The target is a DUF3617 domain-containing protein from Sphingomonas.

Target sequence: MSPQSARPLFAAPLLLLAGAAPAPPLSPGAWRFTNTPVSATLDGRVLHDLPVGEITSETTCLTPEMAMQPAAWLARDLVHDCTLDQTSVAAGRVAITGHCPPQGAAFPPGRLTIAGTYTAGSYDLTFTTVSPDENGTMGFNGRMTGSLTGPCKPGE

Starting minibinder sequence: MTYEEMLEKIKDPELTEEELVKYLDMVKEERKKYPNNGIYTNEEYKELRKLIFEKEVEIVKEEKK

Computed backbone of the complex, before any changes:
């Protein structure tokens, strides 16, 4: 039984969809990441507390689709509502700058910087925001680390 | 100290930075000792930490005058 719709013509289309793109800087898969607030300052004076408070650790899936946008993925949780202005994730280094709207009563509009190193399965970065206004400059900094732990869960 | 009582303390316009740090320490110790069965829900804890930080910023800005 060789129906006309089963001709060998079907083999070629599958190969065209694969593409030969270079590997993404960060490999798709399940990543465990840790965000560590370090300090908040007002005009360089270190304050007693931090707006985000605590070390957090979570696991999330980096899909192949999002792996093609590594700067956006790296900035996803720290910079909601920020606009990324310049981004580079290449040659083992991360360099991201952006600008952010006001956040709460304490943080006027500010600038964001994220910088550090990565491999296909790890990253170790610092982030800094600087939010000046008429009553002083708020600063905030912390560390972002992550590591690839395996494939994503089924159905993710 | 209950969530409502702590809110009243933090909102006091006469609160000093030294007193605020004491309340901060109390909130953090409660969470550390009782992470799953404490007197603050996760949402209450996050709100207290946010308000304490905002209060410290306010106090320090007033000090600069």
């Amino acid at each position: 039984m060789s129906p006309q719709s089963a001709r060998p013509l079907f083999a070629a289309p599958l190969l065209l969809l694969a593409g030969a793109a270079p590997a993404p800087p960060l490999s798709p898969g399940a990543w465990r990441f840790t965000n560590t607030p370090v300090s908040a300052t007002l005009d360089g004076r270190v304050l007693h507390d931090l707006p985000v408070g605590e070390i957090t650790s979570e696991t999330t899936c980096l899909t192949p689709e999002m792996a093609m946008q590594p700067a956006a993925w790296l900035a996803r949780d720290l910079v909601h509502d920020c606009t990324l202005d310049q981004t580079s994730v290449a040659a083992g280094r991360v360099a991201i700058t952006g600008h952010c709207p006001p956040q709460g009563a304490a943080f006027p509009p500010g600038r964001l910087t994220i910088a550090g190193t990565y491999t296909a399965g790890s990253y170790d970065l610092t982030f800094t925001t600087v939010s000046p206004d008429e009553n002083g400059t708020m600063g905030f900094n912390g560390r972002m680390t992550g590591s690839l732990t395996g494939p994503c869960k089924p159905g993710e | 100290m209950t969530y409502e009582e702590m809110l009243e303390k933090i909102k006091d316009p006469e609160l000093t930075e030294e007193e605020l740090v004491k309340y901060l320490d109390m909130v953090k110790e409660e969470r550390k000792k009782y992470p799953n069965n404490g007197i603050y829900t996760n949402e209450e804890y996050k709100e207290l930490r946010k308000l304490i930080f905002e209060k410290e910023v306010e106090i320090v800005k007033e000090e600069k005058k």

All structures and binding outcomes here are predictions from modeled complexes, not measurements.

## Design 1: M26E+R31Q

Q: Binder residues M26 and R31, in helix 2, make no steady contact with the target. In which direction does M26E+R31Q shift affinity?

A: Upward; predicted affinity rises. Neither new residue holds a steady contact either, so the contacts do not explain the gain, and neither swap can be credited alone. This becomes the working design.

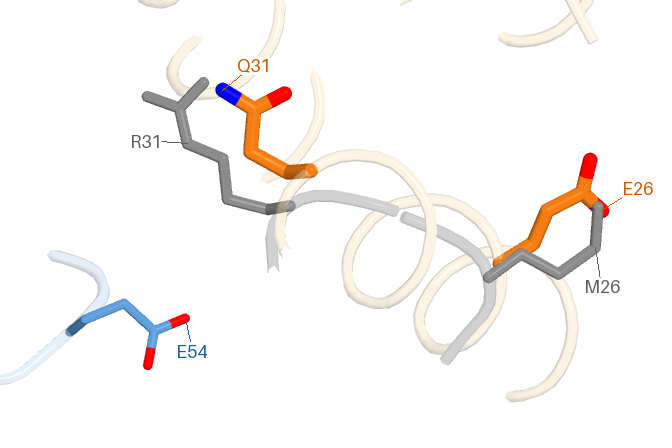
M26E+R31Q is shown with target E54, with old side chains in gray, new ones in orange and target residues in blue. The close-ups each come from a single predicted structure, whose polar contacts are dashed; the text counts only contacts that most of the models share.

## Design 2: E17G+K64R

Q: Binder E17, in helix 2, forms a salt bridge with target R45, and binder K64, in helix 3, forms one with target D43. Does binding rise after E17G+K64R?

A: No, predicted binding falls sharply, and the model cannot place the binder reliably. Glycine removes a charged partner for R45 and may loosen the helix, while arginine keeps the charge but changes its shape. Either could be responsible, and both are dropped.

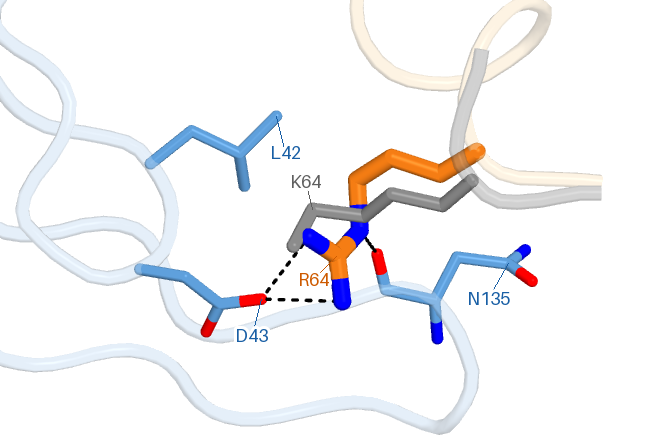
K64R is shown with target L42, D43 and N135.

## Design 3: F53Y+E56L

Q: In helix 3, binder F53 nestles among target A40, L47, D49, L50, P51, A106, F107 and M138. Binder E56 lies against target L47 and H48, hydrogen bonding to the backbone and side chain of H48. Would F53Y+E56L bind weaker than the working design, or stronger?

A: Much weaker, by prediction, with no dependable binding arrangement. Tyrosine may push a hydroxyl into largely nonpolar surroundings, and leucine cannot make the glutamate's hydrogen bonds. The two effects cannot be separated, and the pair is discarded.

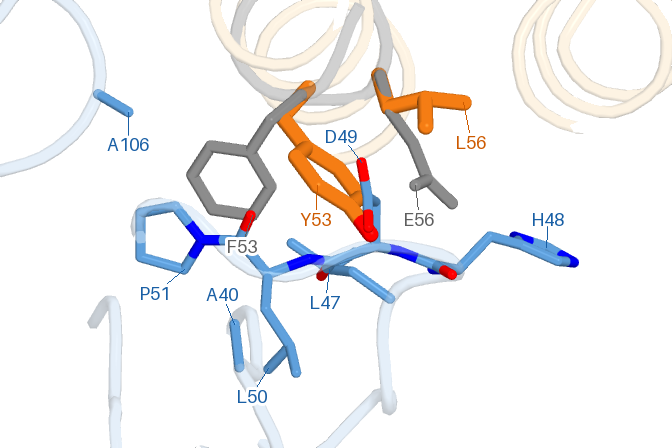
F53Y+E56L is laid onto the earlier design's pose, beside target A40, L47, H48, D49, L50, P51 and A106.

## Design 4: E54N+E56K

Q: Binder E54, in helix 3, touches target A105 and hydrogen bonds to its backbone, while binder E56 holds target H48. Which way does E54N+E56K move affinity?

A: Downward; predicted affinity drops and the binder shifts position. N54 bonds to the backbone of target A106 instead, and K56 rests against target L50. Binder V21 and L24 leave target H48, moving toward D49, L50 and P51, and the bridge from binder E17 to target R45 breaks. Losing the hold on H48 may drive this slide, though both swaps could contribute. The working design stands.

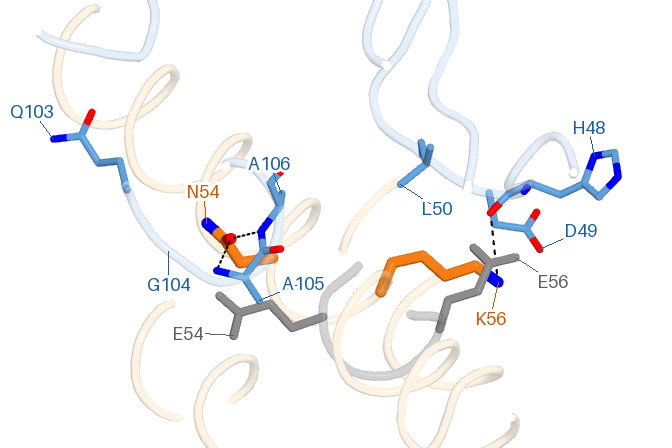
E54N+E56K is shown with target H48, D49, L50, Q103, G104, A105 and A106.

## Design 5: K61R

Q: Binder K61, in helix 3, leans on target L42 and N135 and forms a salt bridge with D133. Does binding rise after K61R?

A: No, predicted binding stays about flat. R61 still touches target N135 and gains a hydrogen bond to the A106 backbone, but gives up L42 and D133. The gain and losses plausibly cancel, and the working design keeps K61.

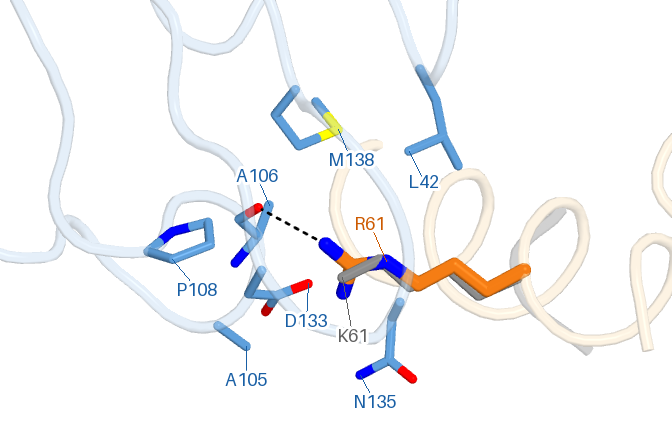
K61R is shown with target L42, A105, A106, P108, D133, N135 and M138.

## Design 6: E56R

Q: Binder E56 sits against the target loop carrying L47 and H48 and hydrogen bonds to H48. Would E56R alone bind weaker or stronger?

A: Far weaker, the model predicts, and no trustworthy placement emerges. A glutamate can accept hydrogen bonds from a backbone NH and a histidine ring, whereas arginine is a bulkier donor. That mismatch probably undoes the hold on H48, and the swap is rejected.

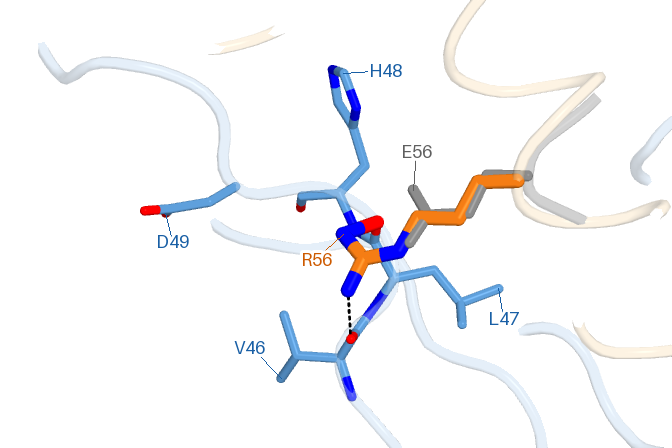
E56R is shown with target V46, L47, H48 and D49.

## Design 7: K65H

Q: Binder K65, just past helix 3 at the chain's end, only grazes target N135. In which direction does K65H shift affinity?

A: Downward; affinity is expected to drop. H65 finds no steady partner. Binder E56 gains a hydrogen bond to the backbone of target D49, but binder K61 loses its salt bridge to target D133, so the cost may be indirect. K65 stays.

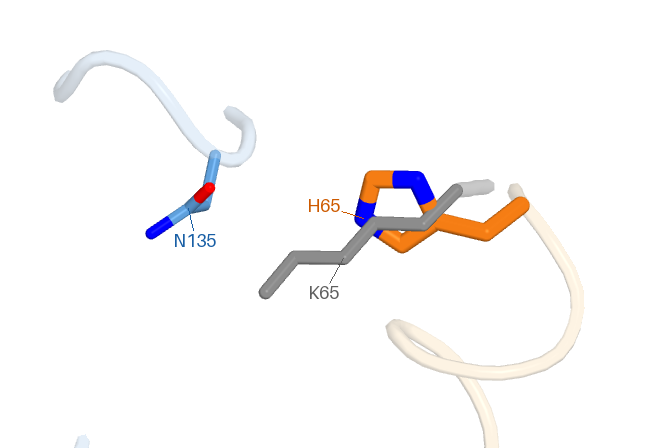
K65H is shown with target N135.

## Design 8: E56F+K64L

Q: Binder E56 hydrogen bonds to target H48, and binder K64 pairs with target D43. Does binding rise after E56F+K64L?

A: No, computed binding falls steeply, and the binder's position becomes uncertain. Both new side chains are nonpolar, so neither can replace the polar interactions with these target loops. That likely explains the loss, though each swap's share is unknown. Neither is kept.

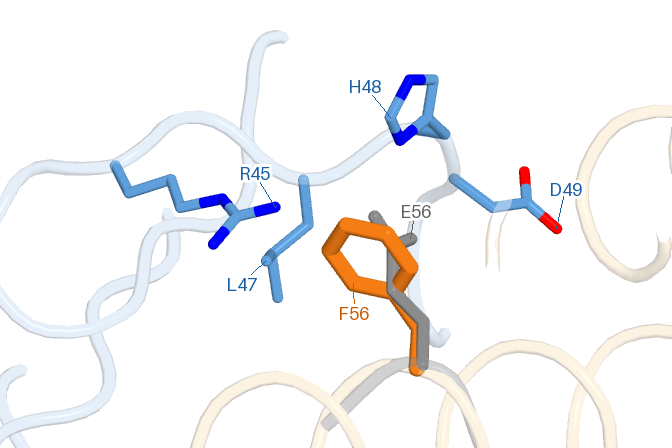
E56F is laid onto the earlier design's pose, beside target R45, L47, H48 and D49.

## Design 9: E17H+R49Y

Q: Binder E17 pairs with target R45, and binder R49, in helix 3, forms salt bridges with target D49 and E54. Would E17H+R49Y bind weaker or stronger?

A: Much weaker, according to the prediction, with no convincing complex. Each swap removes a charge that complements the target, which may leave the binder poorly anchored. The working design is unchanged.

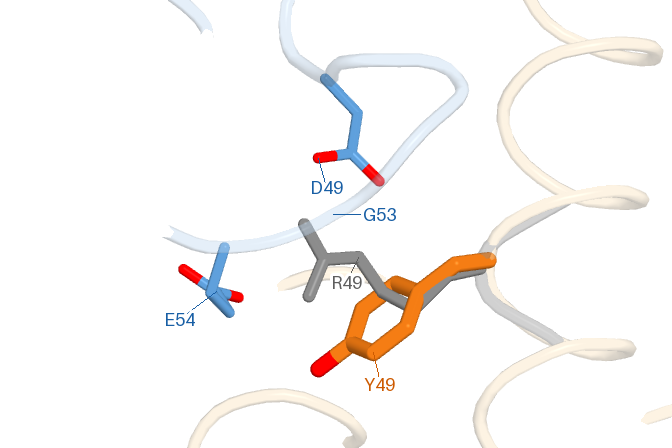
R49Y is laid onto the earlier design's pose, beside target D49, G53 and E54.

## Design 10: E54A

Q: Binder E54 reaches target A105, touching it and hydrogen bonding to its backbone. Which way does E54A move affinity?

A: Downward; predicted affinity drops a long way. A54 has no lasting contact with the target. Alanine suits a helix, but its methyl group is short, uncharged and unable to hydrogen bond, so it probably leaves the A105 loop unheld. E54 stays.

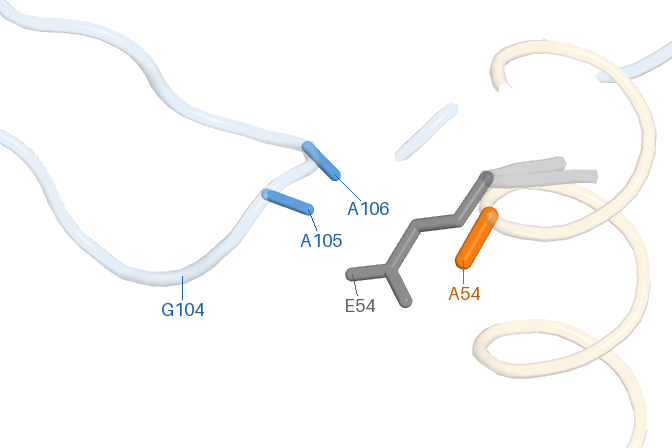
E54A is shown with target G104, A105 and A106.

## Design 11: V60L

Q: Binder V60, in helix 3, rests on target L42, in a strand, and R45, in the following loop. Does binding rise after V60L?

A: Yes, predicted binding rises. L60 touches the same residues, perhaps filling the space more snugly, and leucine also favors a helix more than valine does. Binder K28 gains a salt bridge to target D49, while the bridges from binder R49 to target E54 and binder E63 to target R45 disappear. V60L joins the working design.

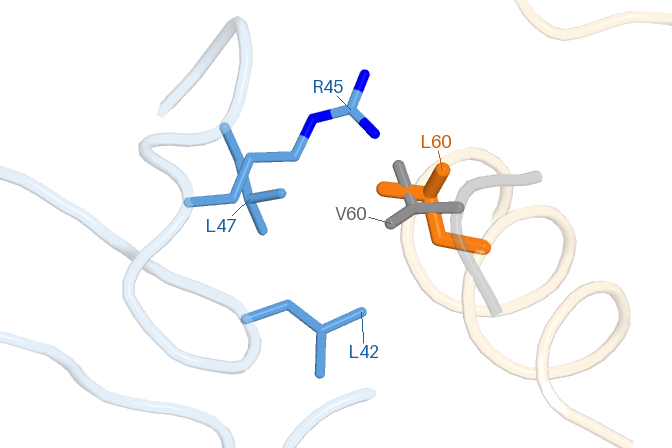
V60L is shown with target L42, R45 and L47.

## Design 12: E54D

Q: Binder E54 still touches target A105 and bonds to its backbone. Would E54D bind weaker than the working design, or stronger?

A: Probably neither; the predictions are roughly equal. The shorter D54 only brushes target A105 and A106, without the hydrogen bond. Set beside E54A, this suggests that the negative charge may matter more than that particular bond. The working design retains E54.

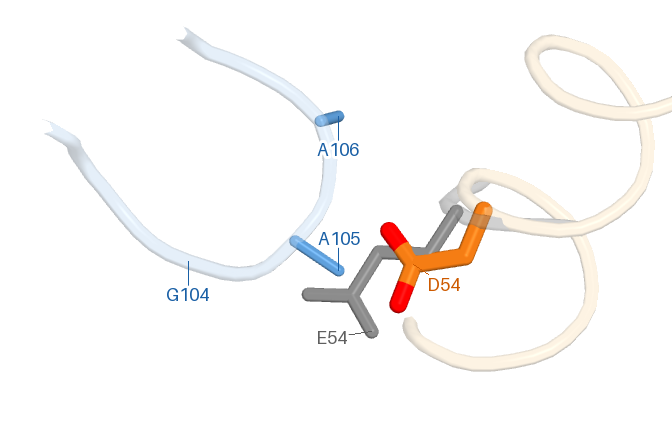
E54D is shown with target G104, A105 and A106.

## Design 13: Q31H+K61R

Q: Binder Q31 lightly brushes target E54, and binder K61 contacts target L42 and N135 while pairing with D133. In which direction does Q31H+K61R shift affinity?

A: Upward; predicted affinity rises. H31 makes no steady contact. R61 keeps the lysine's partners, also lies against target D133, and hydrogen bonds to the backbones of A106 and G136. Arginine's broad, donor-rich tip may suit this site, but K61R alone made little difference in design 5, before V60L, so it cannot take sole credit. Both swaps enter the working design.

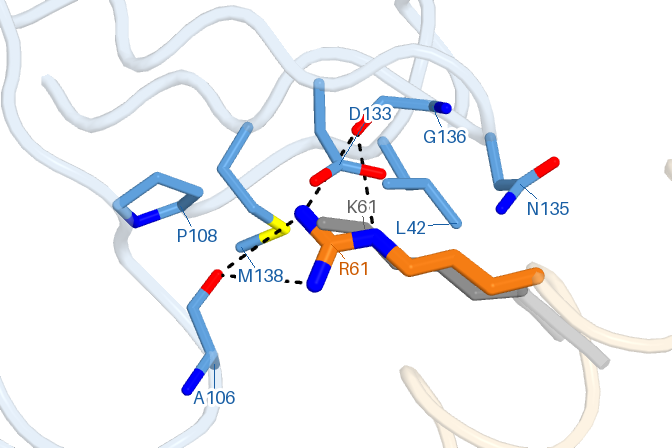
K61R is shown with target L42, A106, P108, D133, N135, G136 and M138.

## Design 14: E54R

Q: Binder E54 holds the backbone of target A105, right beside binder F53. Does binding rise after E54R?

A: No, modeled binding falls. R54 makes no steady contact, binder F53 loses target A106 and F107, and binder V57 loses A106. Without an acid here, the target loop seems to sit less closely against the helix, though the contacts do not explain why alanine cost more. E54 is kept.

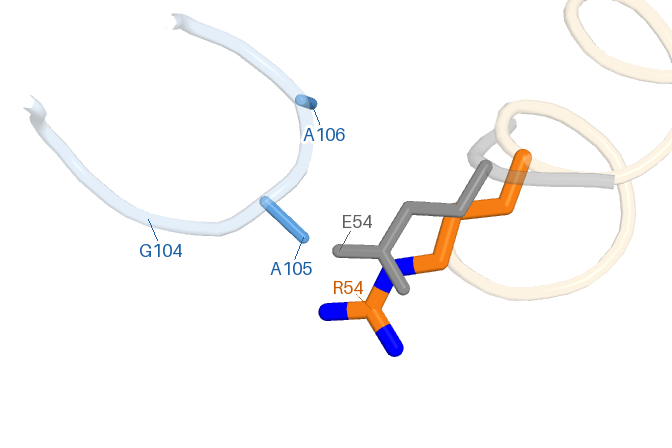
E54R is shown with target G104, A105 and A106.

## Design 15: E56Q

Q: Binder E56 touches target L47 and H48 and bonds to both the backbone and side chain of H48. Would E56Q bind weaker or stronger?

A: Far weaker, by prediction. Q56 keeps the packing and backbone bond but loses the bond to the histidine side chain, and binder E17 now touches and bonds to target H48. Binder R61 loses its packing with target L42 and D133 and its bond to G136. Since glutamine is nearly the same size, the carboxylate itself appears important. The swap is dropped.

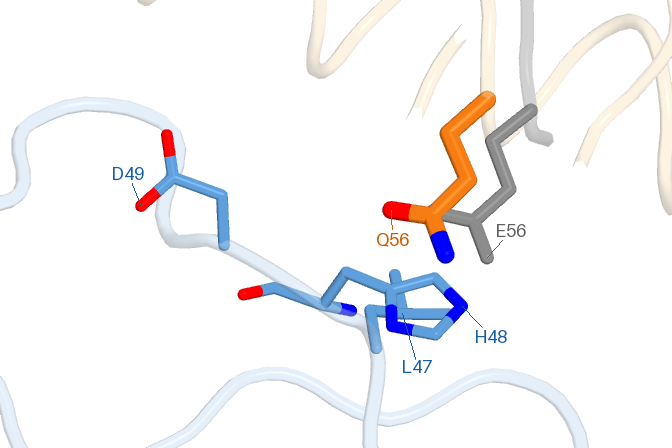
E56Q is shown with target L47, H48 and D49.

## Design 16: E56D+K64S

Q: Binder E56 holds target H48, while binder K64 lies against target D43, N135 and G136 and forms a salt bridge with D43. Which way does E56D+K64S move affinity?

A: Downward; predicted affinity drops greatly, and no reliable arrangement is found. Aspartate keeps the charge but may fall short of H48, and serine cannot form the salt bridge. Either could be the cause, and neither is carried forward.

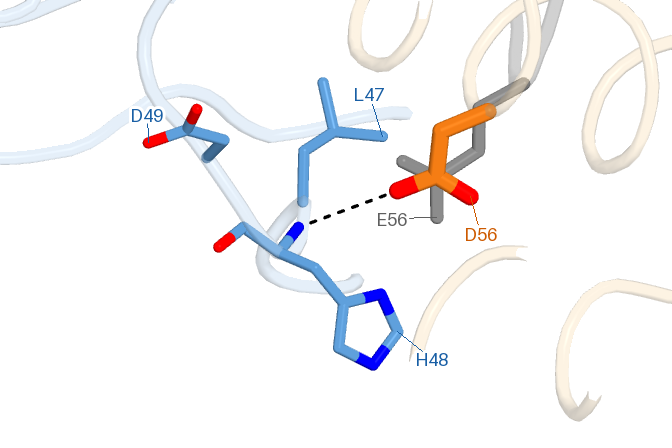
E56D is shown with target L47, H48 and D49.

## What the target wants

Design 13 is the best overall. It differs from the start by M26E+R31H+V60L+K61R and is predicted to bind far better, with a confidently modeled interface.

Final sequence: MTYEEMLEKIKDPELTEEELVKYLDEVKEEHKKYPNNGIYTNEEYKELRKLIFEKEVEILREEKK

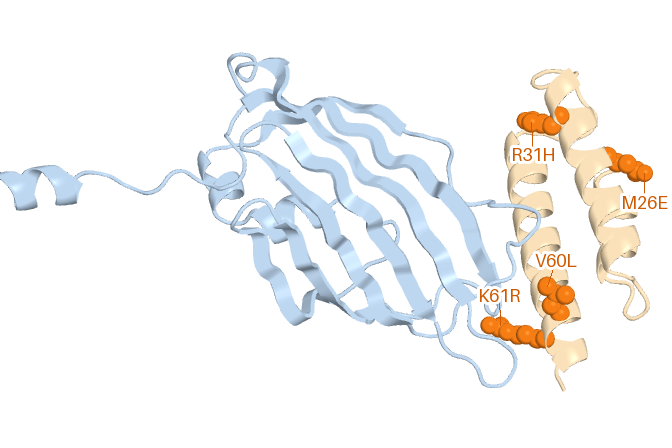
The whole final complex shows the target in pale blue, the binder in pale orange and the side chains that differ from the start as orange spheres.

The predictions favor a nonpolar stripe along binder helix 3. F53 sits among target A40, L47, P51, A106, F107 and M138, V57 covers A106 and M138, and leucine does better than valine at position 60, against L42 and R45. From helix 2, binder V21 and L24 flank target H48.

Around this core, the predictions favor glutamate at binder position 56, facing target H48, and an acid at 54, beside target A105. The best design also matches charges, pairing binder E17 with target R45, K28 and R49 with target D49, R61 with target D133, and K64 with target D43. Lysine is close to arginine at 61 when compared alone, and is preferred to histidine at 65.

Above all, the predictions argue against replacing binder E56, even with glutamine, and against alanine or arginine at 54. Changes to binder E17, R49, F53 and K64 also accompany large predicted losses, but only in pairs of swaps, so their individual importance is less certain.